The nanobody studied here covers a helical stretch of its target, a DUF721 domain-containing protein from the Bacteria candidate phyla, and reaches toward a neighboring strand and the C-terminal tail. This surface mixes greasy side chains with polar and charged ones.

Target sequence: MNERMKNWQVVEKWAEIVGDRIAEHTRATGVDSKNLFVEVDNPMWQSQLFLMKESIIKKIKKYSVNIKDIKFHIASSSRSSEEHV

Starting nanobody: QVKLQESGGGLVQPGESLTLSCAVSVRVSDIYLLGWYRQAPGKQREMVASINTEGKTGYLDSVKGRFTVSRDNTKNTVKLQMNSLKPEDTAIYYCNAIFRVGRKYYIYWGQGTQVTVSS

Folding the sequences together gives this model.
């Protein structure tokens, strides 16, 4: 029970964990016992976050030590992007 | 126009290795982000490996230690070395390139190459 609550806290605290810039392009959608699921609005941000995954998991440890991976998925209505950063 | 062409896919047995190659029509050292994605039937496309201009790499957790992404600036290709292949690695593998021009990003995909690991 407490482990499930800690895992769900990561979903609710996603923007605080990653900061506003990343949160504008992402949405934490769910969690299981070891994976956080995150929708990303384009492949550029998906690839950047993929390279940052270990850094983000380190920050997640403040809330949950059980989450070992982040699954980044492009949203079904993904946006084409020519201007980011 | 940037063109990406994957090759090196095929049918293999569990435990075998394959090297995927992606030929790029522009200088590969100029590409901001390069990556490999895969899509199995009935599943969403997932990122497998990525490499940036500084050579920093990232991997899907289930392939870490088995797969290696690299750039070959001489041959103008990006490669995915896949060792210890498992049936769950069966998918169409896509090369992806992201260019940065000023503040804009341009995203290009290859056509895909099939990798089948028999069960």

Numbering runs sequentially along each chain, with no antibody scheme. All structures and binding outcomes here come from computation, and none has been measured.

In the starting model, the nanobody's CDR1 loop meets target S47 and Q48, CDR2 lies along target F50 and L51, and CDR3 rests on target P43 and M44. In the framework, binder K64 forms a salt bridge with target E54. Each round makes replacements in the best design so far, and they are carried forward only if the variant ranks higher.

## Round 1

There is reason to expect that G58->L/I107->M makes binding much weaker. Binder G58, in CDR2, grazes target F50 and L51, while I107, in CDR3, rests on target P43. The variant cannot be placed reliably, so its contacts are unknown. Glycine has no side chain, and a leucine may simply not fit there, though the methionine could also be responsible.

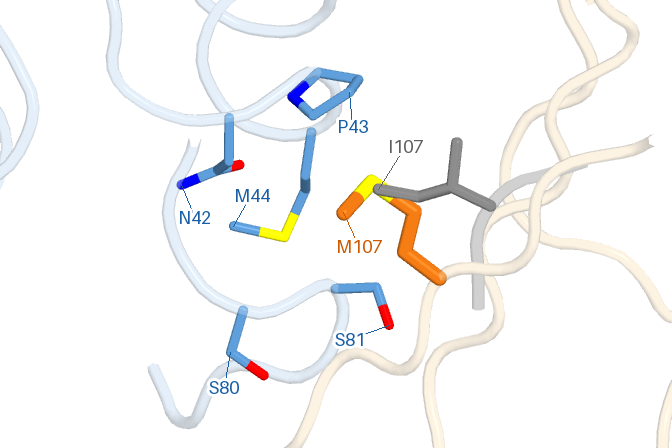
I107->M near target N42, P43 and M44, with the old side chain gray, the new one orange and target residues blue. Dashes in these pictures mark polar contacts in a single prediction; the description keeps to bonds found in a majority of the models.

## Round 2

When R103->I/I107->G is introduced, predicted binding declines. Both positions are in CDR3, where R103 has no lasting contact with the target. The new pose is uncertain, but glycine removes the side chain that covers target P43 and loosens the backbone, either of which could be costly.

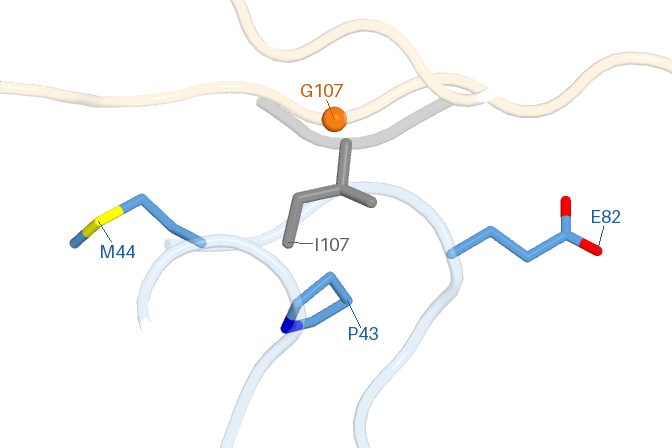
I107->G beside target P43, M44 and E82.

## Round 3

The G58->N/Y105->T mutant looks like a large step backward in the prediction. Binder Y105, in CDR3, lies against target M44 and makes a backbone-to-backbone hydrogen bond with target E82. No trustworthy pose emerges. Threonine offers the methionine less surface than a ring does, and position 58 again acquires a side chain, so there are two plausible causes.

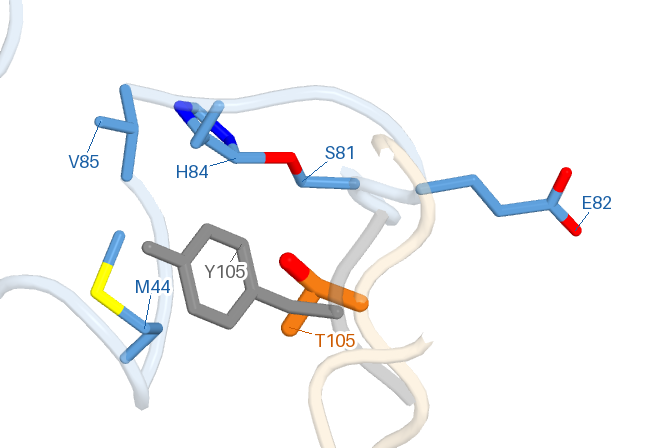
Y105->T near target M44, S81 and E82, with the variant laid onto the earlier design's pose.

## Round 4

Modelled with the target, the S50->F/K56->I variant is seemingly a weaker binder. In CDR2, S50 hydrogen-bonds to target S47 and touches target F50 and L51, while K56 leans on that same leucine. Greasier side chains might seem to suit this patch, yet the model finds no dependable arrangement. Perhaps the rigid phenyl ring is too bulky for a spot that holds a serine.

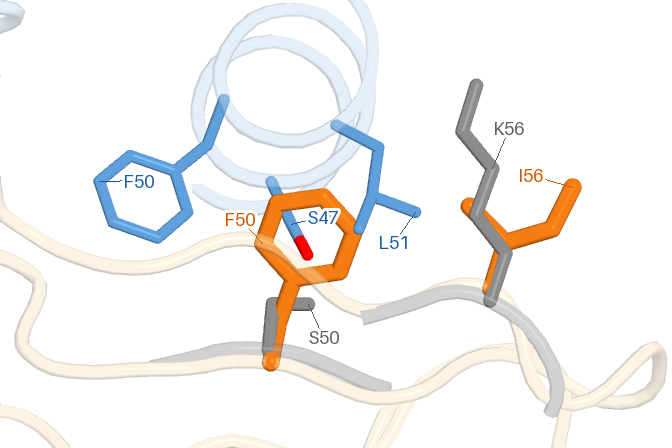
S50->F/K56->I by target S47, F50 and L51, with the variant laid onto the earlier design's pose.

## Round 5

The Y59->D/I98->K form is predicted to perform worse than the best design so far, still the starting nanobody. Binder Y59, in CDR2, hydrogen-bonds through its backbone to target K53, and I98, in CDR3, covers target P43 and M44. With the pose unresolved, we can only infer a cause: lysine brings a charge to a nonpolar patch, where shedding water is expensive.

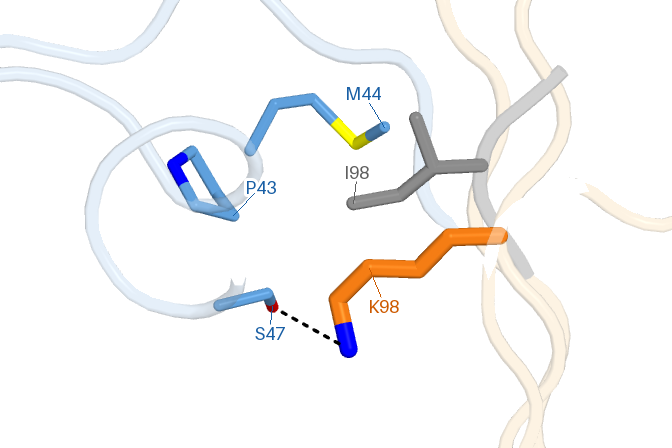
I98->K next to target P43, M44 and S47.

## Round 6

We can expect L33->Y/I107->V to make binding stronger. In CDR1, leucine 33 touches only target S47, whereas tyrosine spreads across target M44, S47, Q48 and L51. Valine 107, a little smaller than isoleucine, still sits on target P43. Hydrogen bonds from binder Y32 to target Q48 and from binder S50 to target S47 disappear.

The ring's broader packing plausibly outweighs those losses, although its effect cannot be separated from the valine's. Both replacements are carried forward.

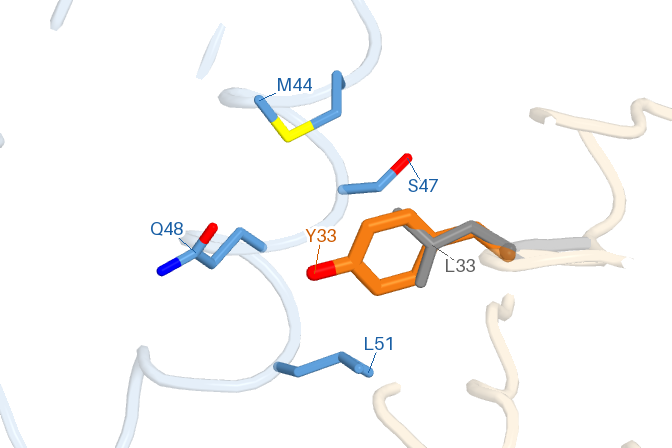
L33->Y among target M44, S47, Q48 and L51.

## Round 7

When Y33->L/K56->Q/V107->I enters the new best design, computed binding declines. Leucine 33 reaches only target Q48. Binder K56 packs against target L51 and hydrogen-bonds to its backbone, but glutamine hardly reaches it. Isoleucine 107 keeps target P43, while binder I98 loses it.

Binder S50 regains its hydrogen bond to target S47 and its contact with target L51, apparently too little to offset the thinner packing.

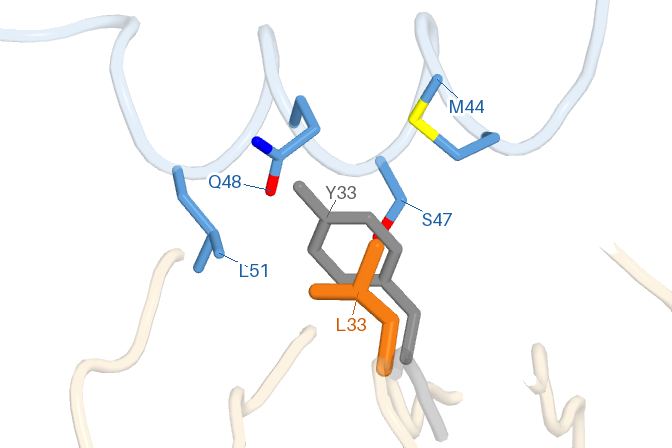
Y33->L facing target M44, S47, Q48 and L51.

## Round 8

Judging by the model, Y59->F/Y105->R looks like a step backward. Phenylalanine 59 preserves the hydrogen bond to target K53, as a backbone interaction allows. Tyrosine 105 by now covers target N42, P43 and M44, and arginine retains only the methionine. That shrinking footprint is the visible loss, though the missing hydroxyl at 59 may also matter.

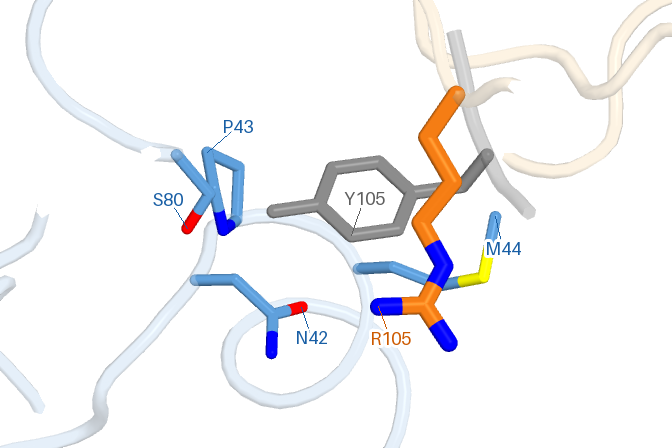
Y105->R alongside target N42, P43, M44 and S80.

## Round 9

In the modelled complex, N52->I/Y59->A/Y108->D appears to be a far weaker binder. Binder N52, in CDR2, touches target L51, and Y108, in CDR3, lies on target H84 and hydrogen-bonds to its backbone. The variant has no credible pose. It gives up two aromatic rings and puts an acid near the target's acidic tail, and either change could contribute.

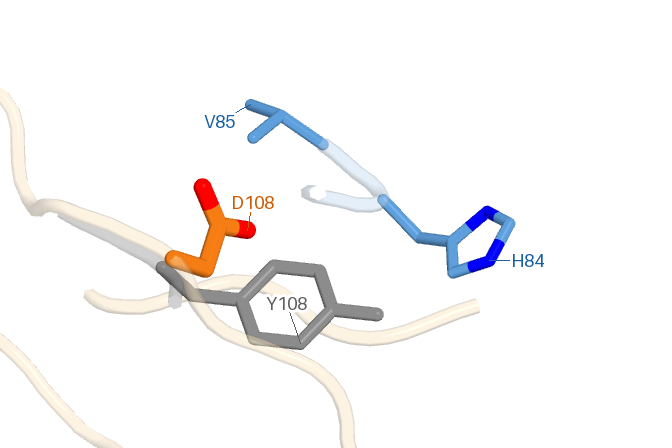
Y108->D near target H84 and V85, with the variant laid onto the earlier design's pose.

## Round 10

The Y106->F/Y108->F form is computed to perform on a par with the best design so far, and is not kept. Each CDR3 ring loses only its hydroxyl. Position 106 shifts from target H84 to E83, and position 108 loses steady contact altogether. These particular contacts with the tail therefore seem to contribute little.

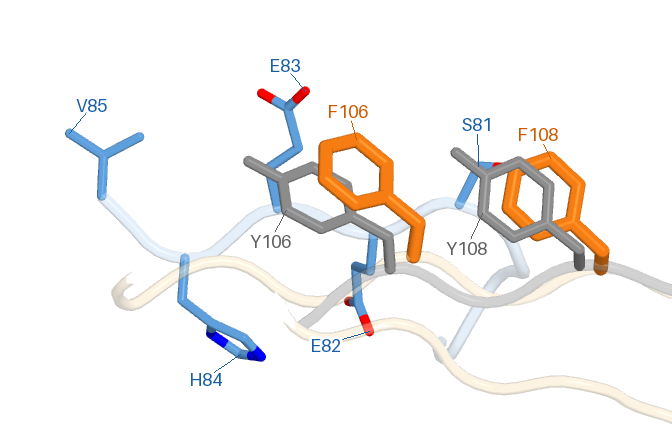
Y106->F/Y108->F along target S81 through V85.

## Round 11

G58->N/K104->R/Y105->I is expected to make binding much weaker. Binder K104, in CDR3, only brushes target E82, and arginine conserves its charge. No pose is convincing enough to interpret. As in round 3, however, the variant both fills the space at G58 and removes the ring at 105, so the two suspects remain entangled.

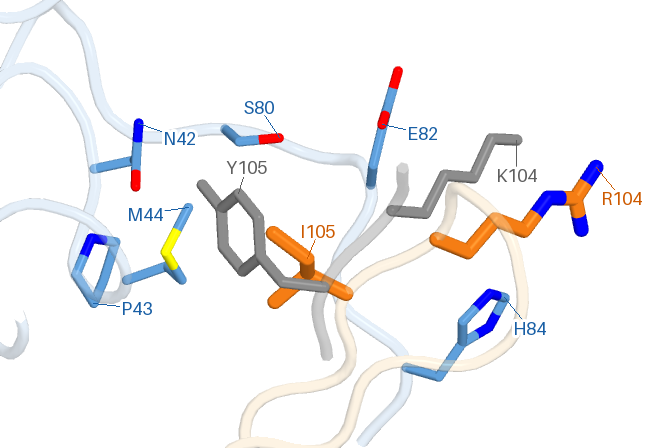
K104->R/Y105->I near target P43, M44 and E82, with the variant laid onto the earlier design's pose.

## Round 12

With Y59->N/I98->V introduced, modelled binding declines. Asparagine 59 lacks the backbone hydrogen bond to target K53 and only skims target F50 and K53. Valine 98 still covers target P43 and M44, but binder Y33 loses the methionine. A side chain can influence where its own backbone sits, which may explain how this replacement at 59 accompanies the loss of a backbone bond.

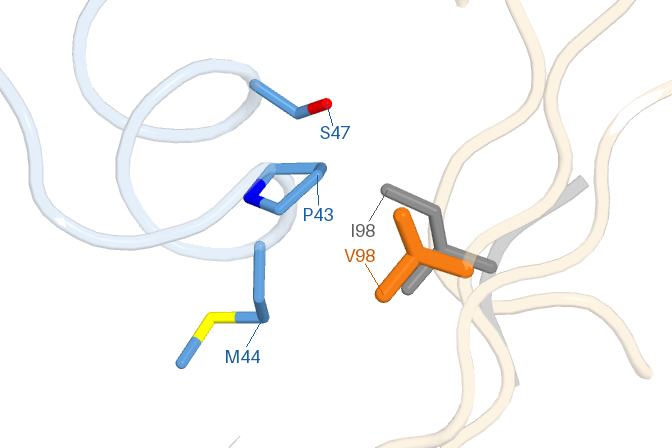
I98->V against target P43, M44 and S47.

## Round 13

The Y33->S/S50->L/K56->S mutant looks like an improvement in the prediction. Serine 33 gives up the ring's broad packing and just grazes target S47, and serine 56 scarcely meets target L51. In exchange, leucine 50 packs against target S47 as well as F50, and binder V107 gains a backbone-to-backbone hydrogen bond with target H84.

Leucine is nonpolar yet smaller and more adaptable than the phenylalanine of round 4, so it may fill this space well. With the other two positions losing contacts, it is the likeliest contributor, though it is not tested alone. All three replacements are carried forward.

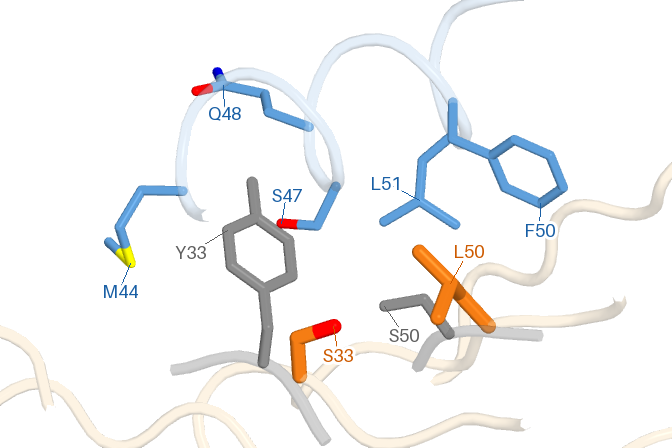
Y33->S/S50->L beside target S47, Q48, F50 and L51.

## Round 14

Modelled against the target, T57->I/Y59->V/Y108->L seems a much weaker binder. In CDR2 little changes: position 57 still just brushes target L51, and 59 keeps its backbone bond to target K53.

The visible losses are in CDR3. Leucine 108 leaves target H84, binder Y105 leaves target S81, and binder V107 loses both target E83 and its backbone bond to H84. Since phenylalanine at 108 also loses contact in round 10 without a penalty, the wider release of the tail is the more plausible explanation.

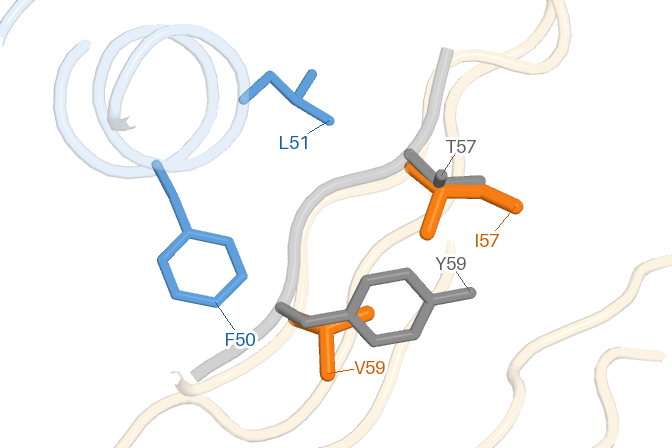
T57->I/Y59->V near target F50 and L51.

## Round 15

The L50->S/R100->K form is predicted to do worse than the best design so far. Serine 50 keeps target F50 but no longer packs on target S47. In CDR3, lysine 100 lies against target M44 just as arginine does. Binder S33 gains a hydrogen bond to target S47 and binder Y108 reaches target V85, yet these do not compensate. The result supports, without proving, the value of leucine at 50.

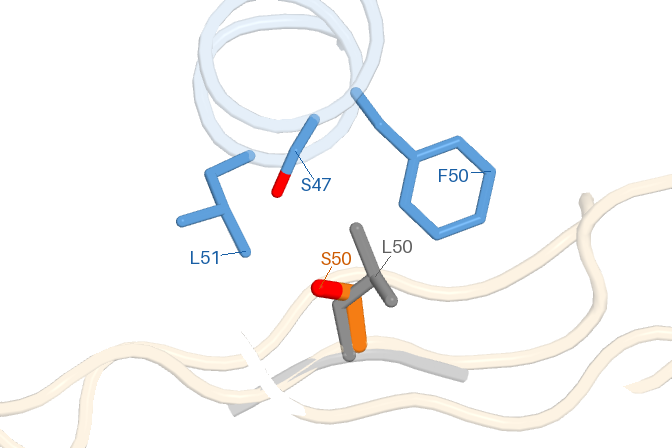
L50->S opposite target S47, F50 and L51.

## Round 16

There is reason to expect much weaker binding from Y32->R/G58->E/Y108->E. The CDR1 ring at 32 rests on target M44, G58 lies close to target F50 and L51, and Y108 rests on target H84. All three become charged, and the model cannot settle on a pose. Glutamate at 58 looks especially awkward, bringing both bulk and charge toward greasy side chains.

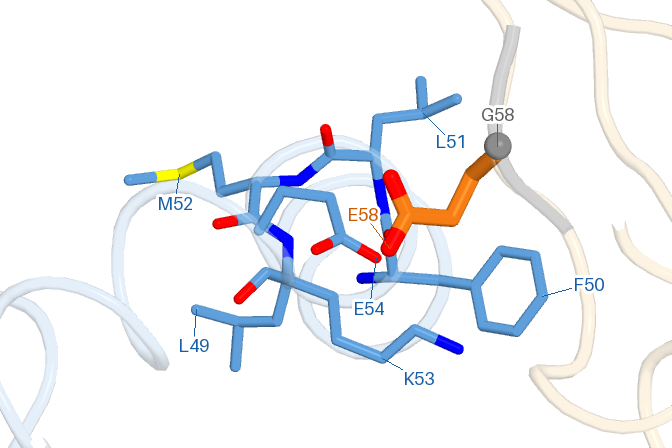
G58->E near target F50, L51, K53 and E54, with the variant laid onto the earlier design's pose.

## Round 17

When S33->T/Y105->V is introduced, predicted binding holds steady, so the pair is not kept. Threonine 33 packs against target S47 and hydrogen-bonds to it. Valine 105 retains packing on target M44 and S81 but loses N42 and P43, and exchanges a hydrogen bond to S81 for a backbone bond with target E82. Binder Y106 loses target H84.

Gains and losses may cancel. The ring at 105 is evidently dispensable here, which shifts suspicion in rounds 3 and 11 toward position 58.

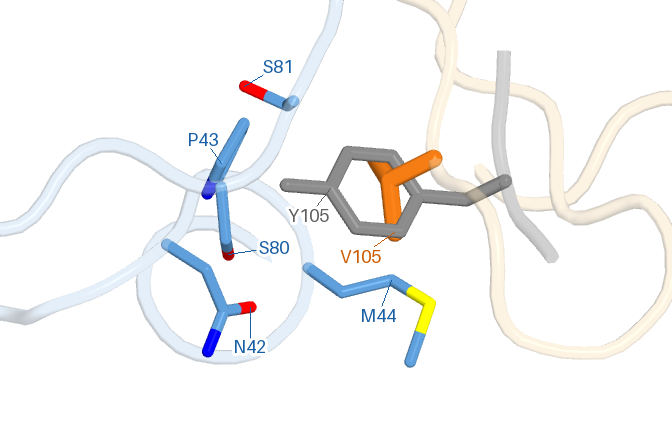
Y105->V beside target N42, P43, M44 and S81.

## Round 18

By the model's reckoning, S33->Y/R100->K looks like an improvement. Where serine 33 hardly meets target S47, tyrosine covers target M44, S47 and L51, now with binder L50 alongside. Lysine 100 keeps the contact with target M44, and binder Y105 picks up target S80.

The lysine also appears in the weaker variant of round 15, so the restored ring is the more probable source of the gain. Both replacements are kept.

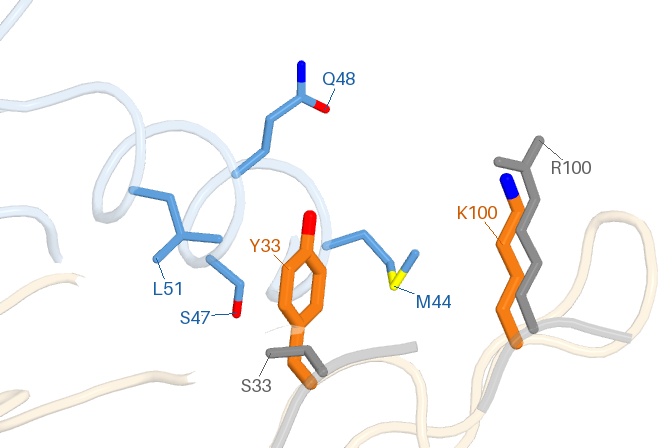
S33->Y/R100->K with target M44, S47, Q48 and L51.

## What the target wants

The best design overall comes from round 18 and differs from the start by L33->Y/S50->L/K56->S/R100->K/I107->V. It is predicted to bind far better than the starting nanobody, with moderate confidence in the modelled interface.

Final nanobody: QVKLQESGGGLVQPGESLTLSCAVSVRVSDIYYLGWYRQAPGKQREMVALINTEGSTGYLDSVKGRFTVSRDNTKNTVKLQMNSLKPEDTAIYYCNAIFKVGRKYYVYWGQGTQVTVSS

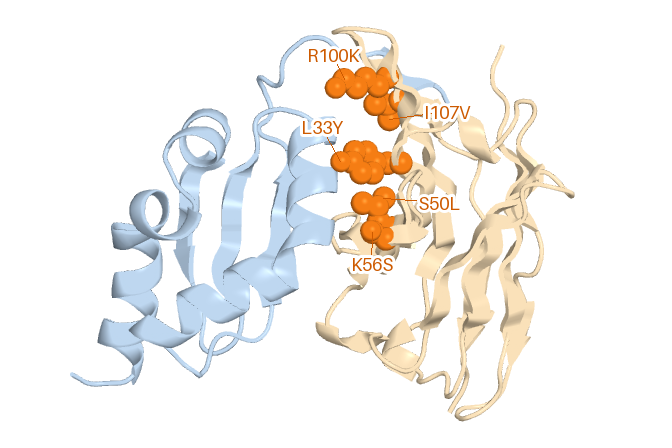
The whole final complex, with the target pale blue, the binder pale orange and side chains that differ from the start as orange spheres.

The predictions favor broad nonpolar coverage of the target's helical face, even at the price of some hydrogen bonds. On the binder, that means tyrosine at 33 across target M44, S47 and L51, and leucine at 50 against target S47, F50 and L51. Aliphatic side chains at binder 98 and 107 cover target P43. Tyrosine at binder 105 spans target N42 to M44, although valine is tolerated alongside threonine at 33.

Around this core, the favored design holds target K53 through the backbone of binder Y59, and target H84 through the backbone of binder V107. Its framework adds salt bridges, binder E46 to target K71 and binder K64 to target E54, which no round tests directly.

Because replacements always come in groups, the cautions are inferences. The predictions favor keeping binder G58, since every variant with a side chain there fares far worse, and binder Y59, whose replacements all occur in weaker variants. They also lean against phenylalanine at binder 50, against losing the side chain at 107 or the aromatic ring at 108, and against new charges at 32, 98 or 105, where the binder meets the greasy patch of target P43 and M44.